# Minibinder mutants against a Ruminococcus GNAT domain protein

The target was an acetyltransferase (GNAT) domain-containing protein from Ruminococcus.

Target sequence: MIVTERLKIYPADKEQMQRFIESENDEELRSAYSEMLAGCLEFPDKWEWYAMWLIELHDGTHIGDLCFKGIGDDGVPEIGYGIRDAFQGCGYASEAVKGMVGWAFRIRL

Starting binder sequence: SAQRLRREKFISMIDDFEPLLDEYNASIRLINDPNAEELQAIFNFKSKDTDEEFEYVISVDKETLDASIERR

Co-folded model of the target and the binder:
């Protein structure tokens, strides 16, 4: 779990990932989330690299999501994120990115 | 430690991108070649409303902590 001044950022568990898949209406996104969960289940010791990460306020309000895209053969992680419209413009994206980069430095870099 | 100082320097440079991270859709590639002198991040920014796209490269020297930002 990553804790920032205002945020908690953590990898979704299996049930949470299943809810992402069930609630997604866009077929491409649903397929991508399904592939992510399959990766988590195949490589459970690398769960955090395949999972969707939830971005929450400290009170538990869900404000966005983050993931590692394209864990390629060269080992270069790519970070993607989204903040829900209602929470944009408050510096949450920057705060989340700083937290995730700091985490990636401790684990990978 | 040297690792902590490198991490903190790199994170402090991300603060310069706060408005862009809020305004644009972004992806970030983190590059740590163990044989390279520098740690790098490539920020790709895409407009939410137009076709505008651009990149910034942040580099931090692993030993000196000298840092640079380059737009491309």
């Amino acid at each position: 779990m990553i804790v920032t001044e205002r945020l908690k950022i953590y990898p979704a568990d299996k049930e949470q990932m299943q809810r992402f898949i069930e609630s997604e209406n866009d077929e491409e996104l649903r397929s991508a989330y399904s592939e992510m969960l399959a990766g988590c289940l195949e490589f459970p010791d690398k769960w955090e690299w395949y999972a969707m990460w939830l971005i929450e306020l400290h009170d538990g309000t869900h404000i966005g999501d983050l993931c590692f895209k394209g864990i390629g053969d060269d080992g270069v992680p790519e970070i993607g994120y989204g903040i829900r419209d209602a929470f944009q413009g408050c510096g949450y994206a920057s705060e989340a990115v700083k937290g995730m980069v700091g985490w990636a430095f401790r684990i990978r870099l | 430690s040297a690792q902590r100082l490198r991490r903190e320097k790199f994170i402090s440079m991300i603060d310069d991108f706060e408005p862009l991270l809020d305004e644009y859709n972004a992806s970030i590639r983190l590059i740590n070649d163990p044989n390279a002198e520098e740690l790098q991040a490539i920020f790709n920014f895409k407009s939410k409303d137009t076709d505008e796209e651009f990149e910034y490269v942040i580099s931090v020297d692993k030993e000196t902590l000298d840092a640079s930002i380059e737009r491309r």

All structures and binding outcomes described here were computed, and none was measured experimentally.

## 1. I11V and D22E

I11V with D22E increased predicted affinity, and this mutant became the running best. In the binder's first helix, D22 had hydrogen-bonded to the backbone of target G91. The longer E22 lay against G91 and bonded to the backbone of G89, Y92 and A93, where a target loop enters a helix. Exposed amides at a helix start suit a carboxylate, which may explain the gain. Binder V11 kept the contact with target K98 but lost G102.

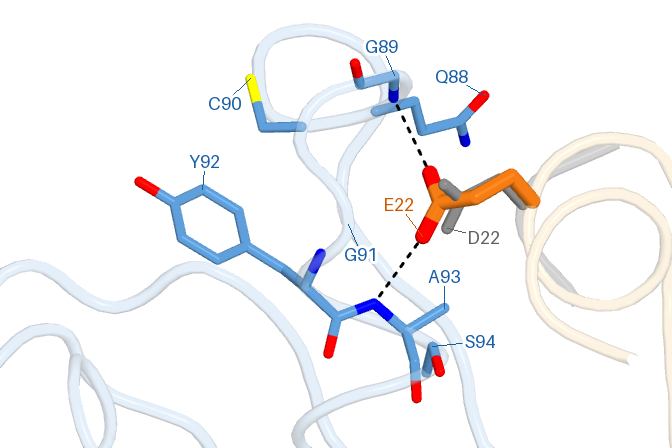
D22E near target G89, G91, Y92 and A93, with the old side chain gray, the new one orange and target residues blue. In every panel, a dashed line is a polar contact in that particular model; the description keeps to bonds found in a majority of the models.

## 2. E22D and I28L

Predicted affinity decreased with E22D and I28L. The shorter D22 again bonded only to the backbone of target G91. On the binder's first strand, L28 kept the backbone pairing with target I79 but lost isoleucine's packing against I79, Y81 and V97. Either loss could have mattered.

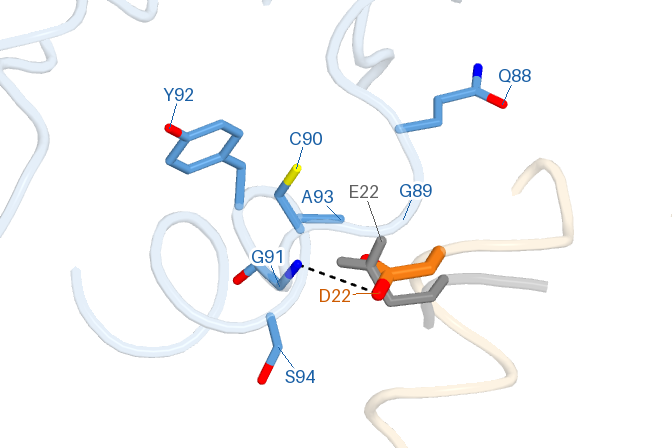
E22D beside target G89, G91, Y92 and A93.

## 3. I14R and R29E

The I14R, R29E mutant was much less likely to bind, by the model. Binder I14 had rested on target V97, K98 and V101, whereas arginine found no stable partner. Binder E29 still touched target E78 but brought like charges together. Lost nonpolar packing and repulsion probably both contributed, and binder R7 also lost its contacts with the target helix.

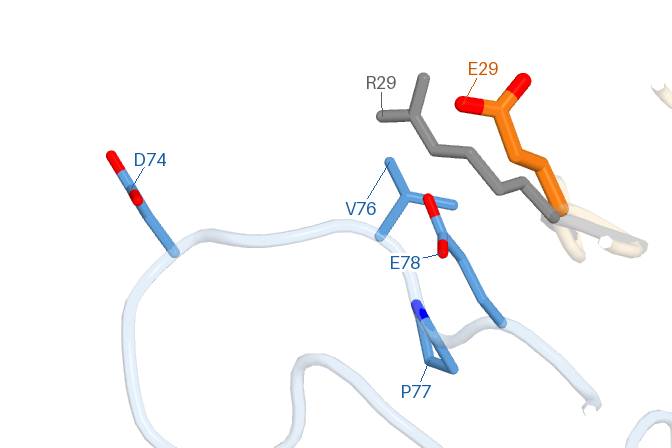
R29E near target P77 and E78.

## 4. I14T and E18S

Combining I14T and E18S lowered predicted affinity. The smaller, more polar T14 retained target K98 but no longer reached V97 or V101. One helical turn along, binder S18 only grazed target S94, on which glutamate had packed. Both mutations left less side chain against the target helix, a plausible cause.

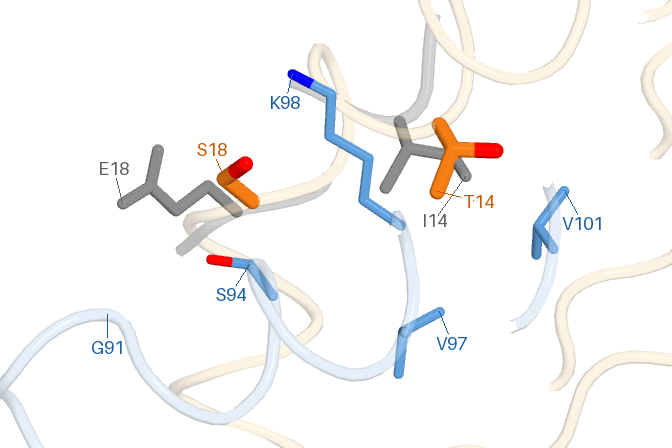
I14T and E18S facing target S94, V97, K98 and V101.

## 5. I28S and K48T

I28S with K48T caused a large decrease in predicted affinity. Serine preserved the backbone bond to target I79 but could not cover I79, Y81 and V97 as isoleucine had. In a binder loop, T48 lost lysine's hydrogen bond to target Q88. Backbone bonds from binder L21 and L30 also disappeared, suggesting that packing at position 28 supported the surrounding interface.

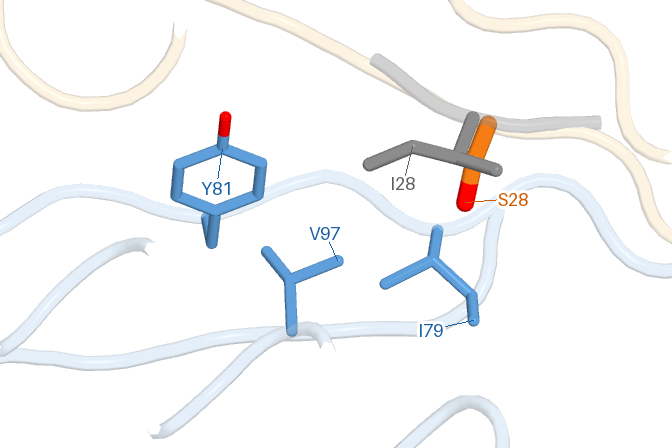
I28S opposite target I79, Y81 and V97.

## 6. D16P and S47G

By the model, D16P and S47G made binding more likely, and both were carried forward. Neither binder position, 16 in the first helix or 47 in a loop, touched the target consistently before or after. The contacts did not explain the gain, although proline and glycine could have altered the binder's backbone preferences.

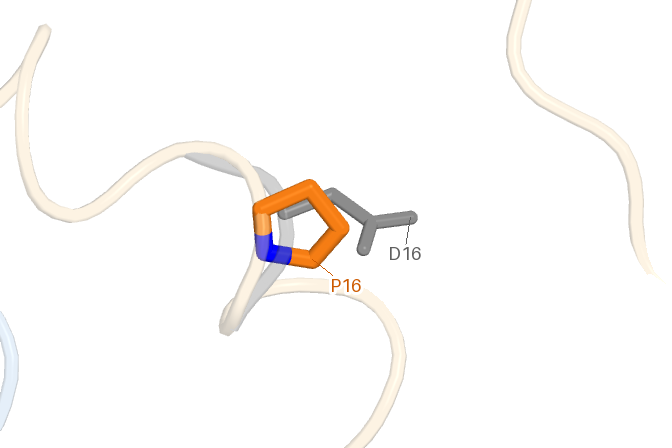
D16P, with no target residue close enough to be drawn.

## 7. Q3F and R7F

Q3F and R7F together decreased predicted affinity. Near the start of the binder helix, Q3 had only brushed target L109, while F3 packed against F105, R106 and L109. However, F7 kept only target G102, losing arginine's contacts with F105 and R106. Neither the added aromatic packing nor removal of the like charge near R106 brought a net benefit.

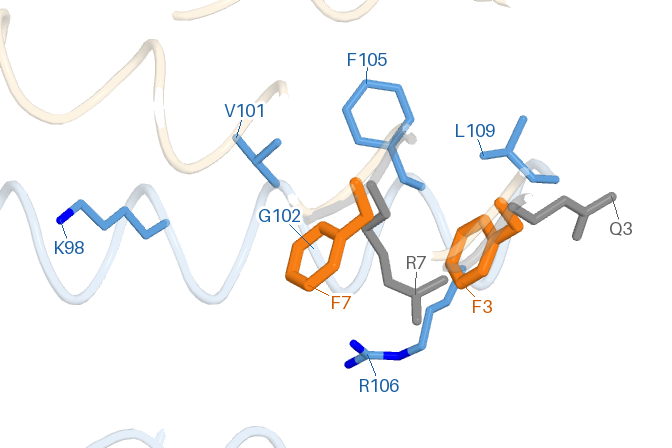
Q3F and R7F near target G102, F105, R106 and L109.

## 8. S27P and K48D

The model judged the S27P, K48D mutant less likely to bind. Binder P27 still touched target E78 but lost serine's hydrogen bond to it, and proline generally fits poorly within a strand. Binder D48 gave up an already marginal contact with target Q88. Elsewhere, binder E18 gained a salt bridge to target K98, while binder I14 lost V97 and V101.

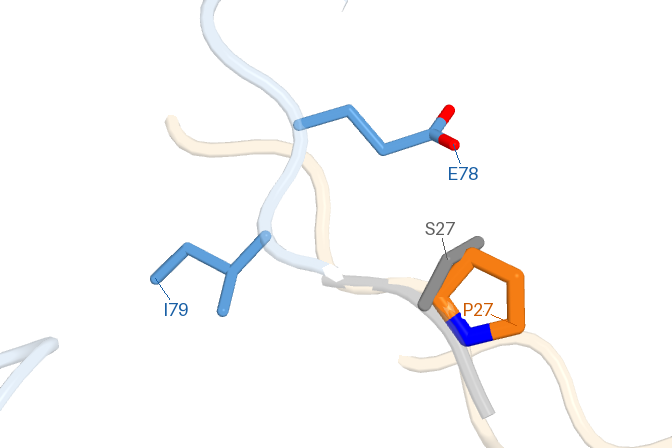
S27P beside target E78 and I79.

## 9. R7H and I28K

With R7H and I28K, predicted affinity fell sharply. No reliable bound arrangement emerged, so new contacts could not be assigned. In the running best, binder R7 lay on target G102, F105 and R106, and binder I28 on Y81 and V97. Placing a charge in the latter, largely nonpolar site was a likely liability, though R7H may have contributed.

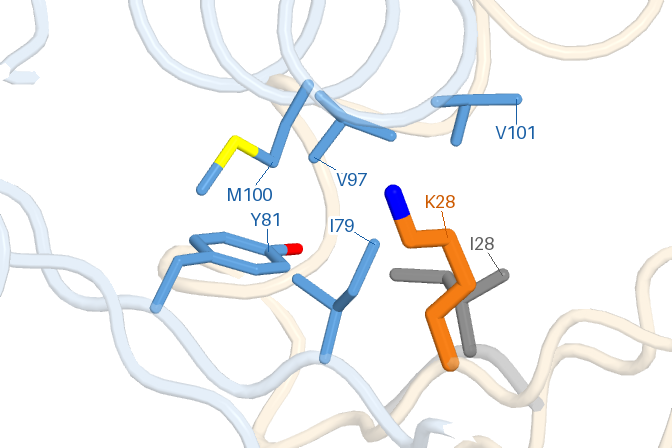
I28K, overlaid on the earlier design's pose, near target I79, Y81 and V97.

## 10. L5I and E18R

Predicted affinity rose with L5I and E18R, giving a new running best. Binder position 5 remained without a stable target contact, and R18 packed on target S94 as glutamate had. Binder E22 gained a hydrogen bond to the backbone of target G91. Replacing a nearby negative charge may have helped position E22, but the two mutations were not separated.

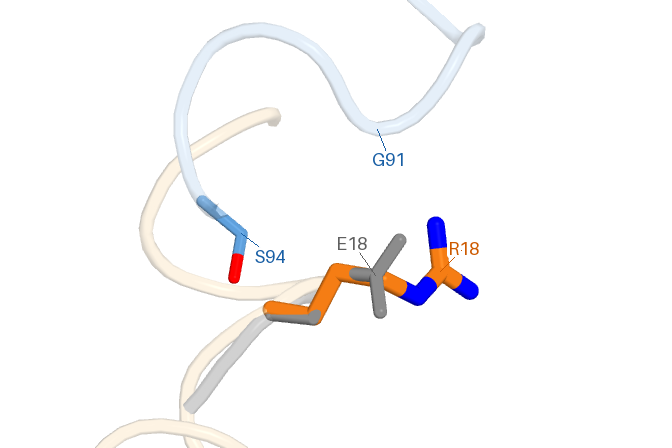
E18R beside target G91 and S94.

## 11. F10L and S12A

F10L and S12A increased predicted affinity and were retained in the running best. Binder L10 kept phenylalanine's contact with target F105 but lost V101, while binder I28 regained packing on target I79. Position 12 had no lasting target contact with either side chain. Alanine's preference for helices may have helped, as might a better fit of the smaller leucine.

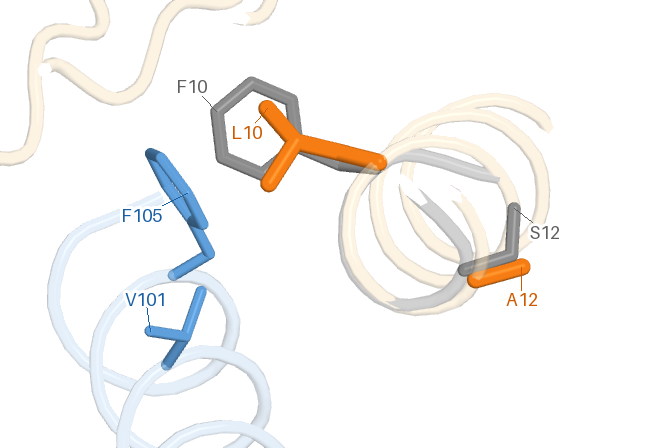
F10L and S12A, with target V101 and F105.

## 12. R18M and K48I

Binding became much less likely, by the model, after R18M and K48I. Binder M18 still packed on target S94, and I48 lost only lysine's faint contact with target Q88. Binder E22, however, lost its bonds to the backbone of target G91 and Y92. This was consistent with arginine indirectly supporting E22, although a nonpolar residue in the binder loop might also have been costly.

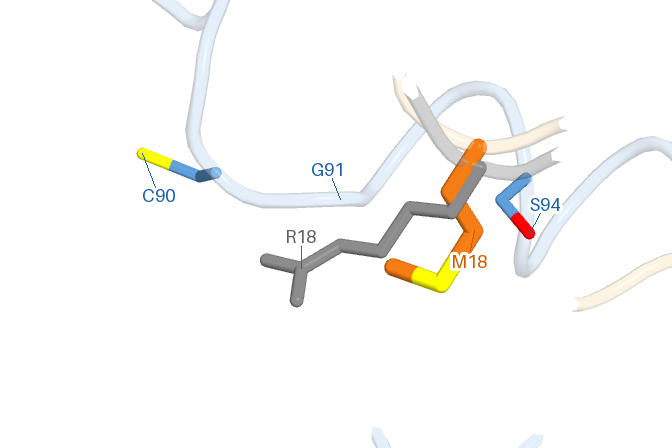
R18M near target C90, G91 and S94.

## 13. A26P and L30F

A large drop in predicted affinity followed A26P and L30F. Binder P26 touched target Y81, as alanine had. F30 kept leucine's backbone bond to target P77 and its packing on I79, V101 and F105, adding side-chain contacts with P77 and A104. Meanwhile, binder I14 lost target V101 and binder L21 lost its packing on Y81. The bulky ring or the proline may have distorted the strand's fit.

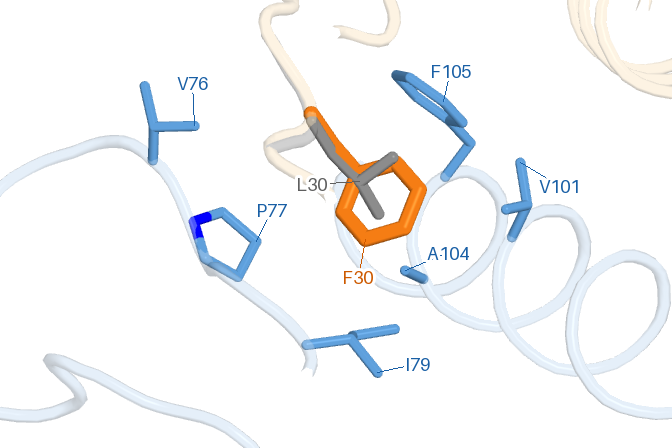
L30F among target P77, I79, V101, A104 and F105.

## 14. L21K and L30M

The L21K, L30M mutant had much lower predicted affinity, and the model could not place it on the target with confidence. Binder L21 had packed against target Y81, S94 and V97, and binder L30 against I79, V101 and F105. Methionine preserved nonpolar character, so lysine's charge seemed the likelier problem, though this remained an inference.

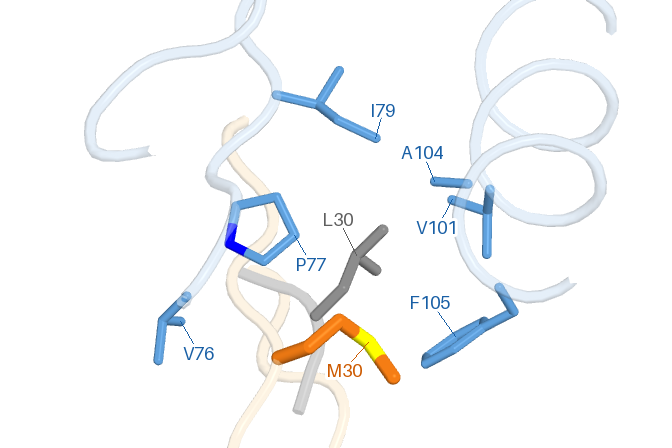
L30M, superimposed on the earlier design's pose, near target I79, V101 and F105.

## 15. L21F and L30A

L21F paired with L30A greatly reduced predicted affinity. Binder F21 retained leucine's backbone bond to target Y81 and its packing on Y81, S94 and V97. Binder A30 touched only target F105, losing I79, V101 and the backbone bond to P77. An underfilled site at position 30 was the clearer explanation, although phenylalanine was not tested alone.

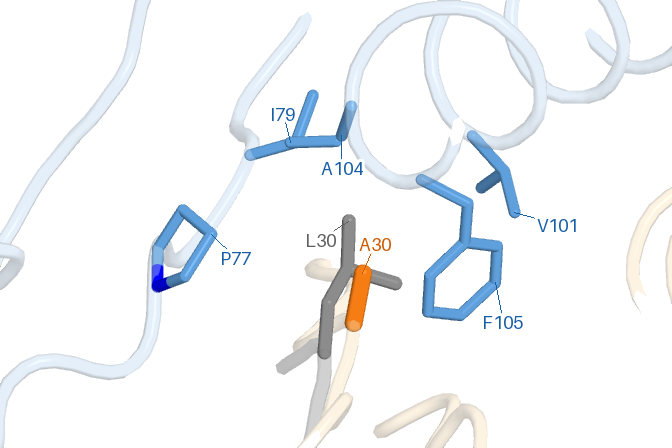
L30A facing target P77, I79, V101 and F105.

## 16. L21K and E22Y

The model found the L21K, E22Y mutant far less likely to bind and gave no dependable complex. Lysine again replaced the binder leucine that covered target Y81 and V97. Tyrosine removed the carboxylate that had bonded to the backbone of target G89, G91, Y92 and A93. Disturbing these adjacent anchors together probably accounted for the result.

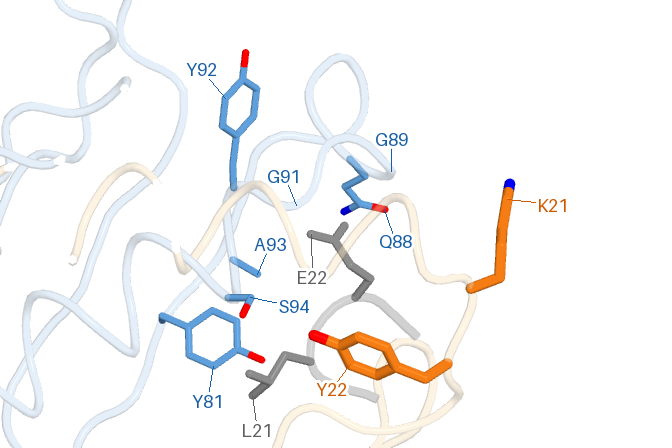
L21K and E22Y, overlaid on the earlier design's pose, near target Y81, G89, G91, Y92, A93 and S94.

## Final design and target preferences

The best design overall was mutant 11, which carried L5I, F10L, I11V, S12A, D16P, E18R, D22E and S47G. Its interface was modelled with confidence, and its predicted affinity was far higher than that of the starting binder.

Final binder sequence: SAQRIRREKLVAMIDPFRPLLEEYNASIRLINDPNAEELQAIFNFKGKDTDEEFEYVISVDKETLDASIERR

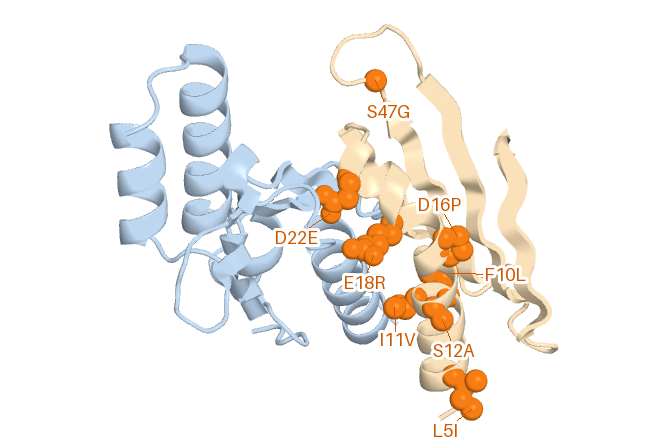
The whole final complex, with the target pale blue, the binder pale orange and side chains that differ from the start shown as orange spheres.

Because mutations came in pairs, individual preferences remained inferences. The predictions favored medium-sized aliphatic side chains at binder I14, L21, I28 and L30, covering target I79, Y81, V97, V101 and F105. Binder I28 and L30 also paired through their backbones with target I79 and P77, while L10 and R7 lay against F105.

Among polar positions, the predictions favored glutamate at binder 22, long enough to reach the target backbone from G89 to A93, and arginine at 18 beside target S94. Binder S27 and R29 suited the acidic target E78, and binder D15, which was never varied, formed a salt bridge with target K98.

The predictions disfavored mutants with charges at binder 14, 21 or 28, undersized side chains at 14, 28 or 30, an acid at 29, or proline at 26 or 27. Phenylalanines at 3 or 30 added contacts, but the mutants carrying them were still predicted to bind more weakly.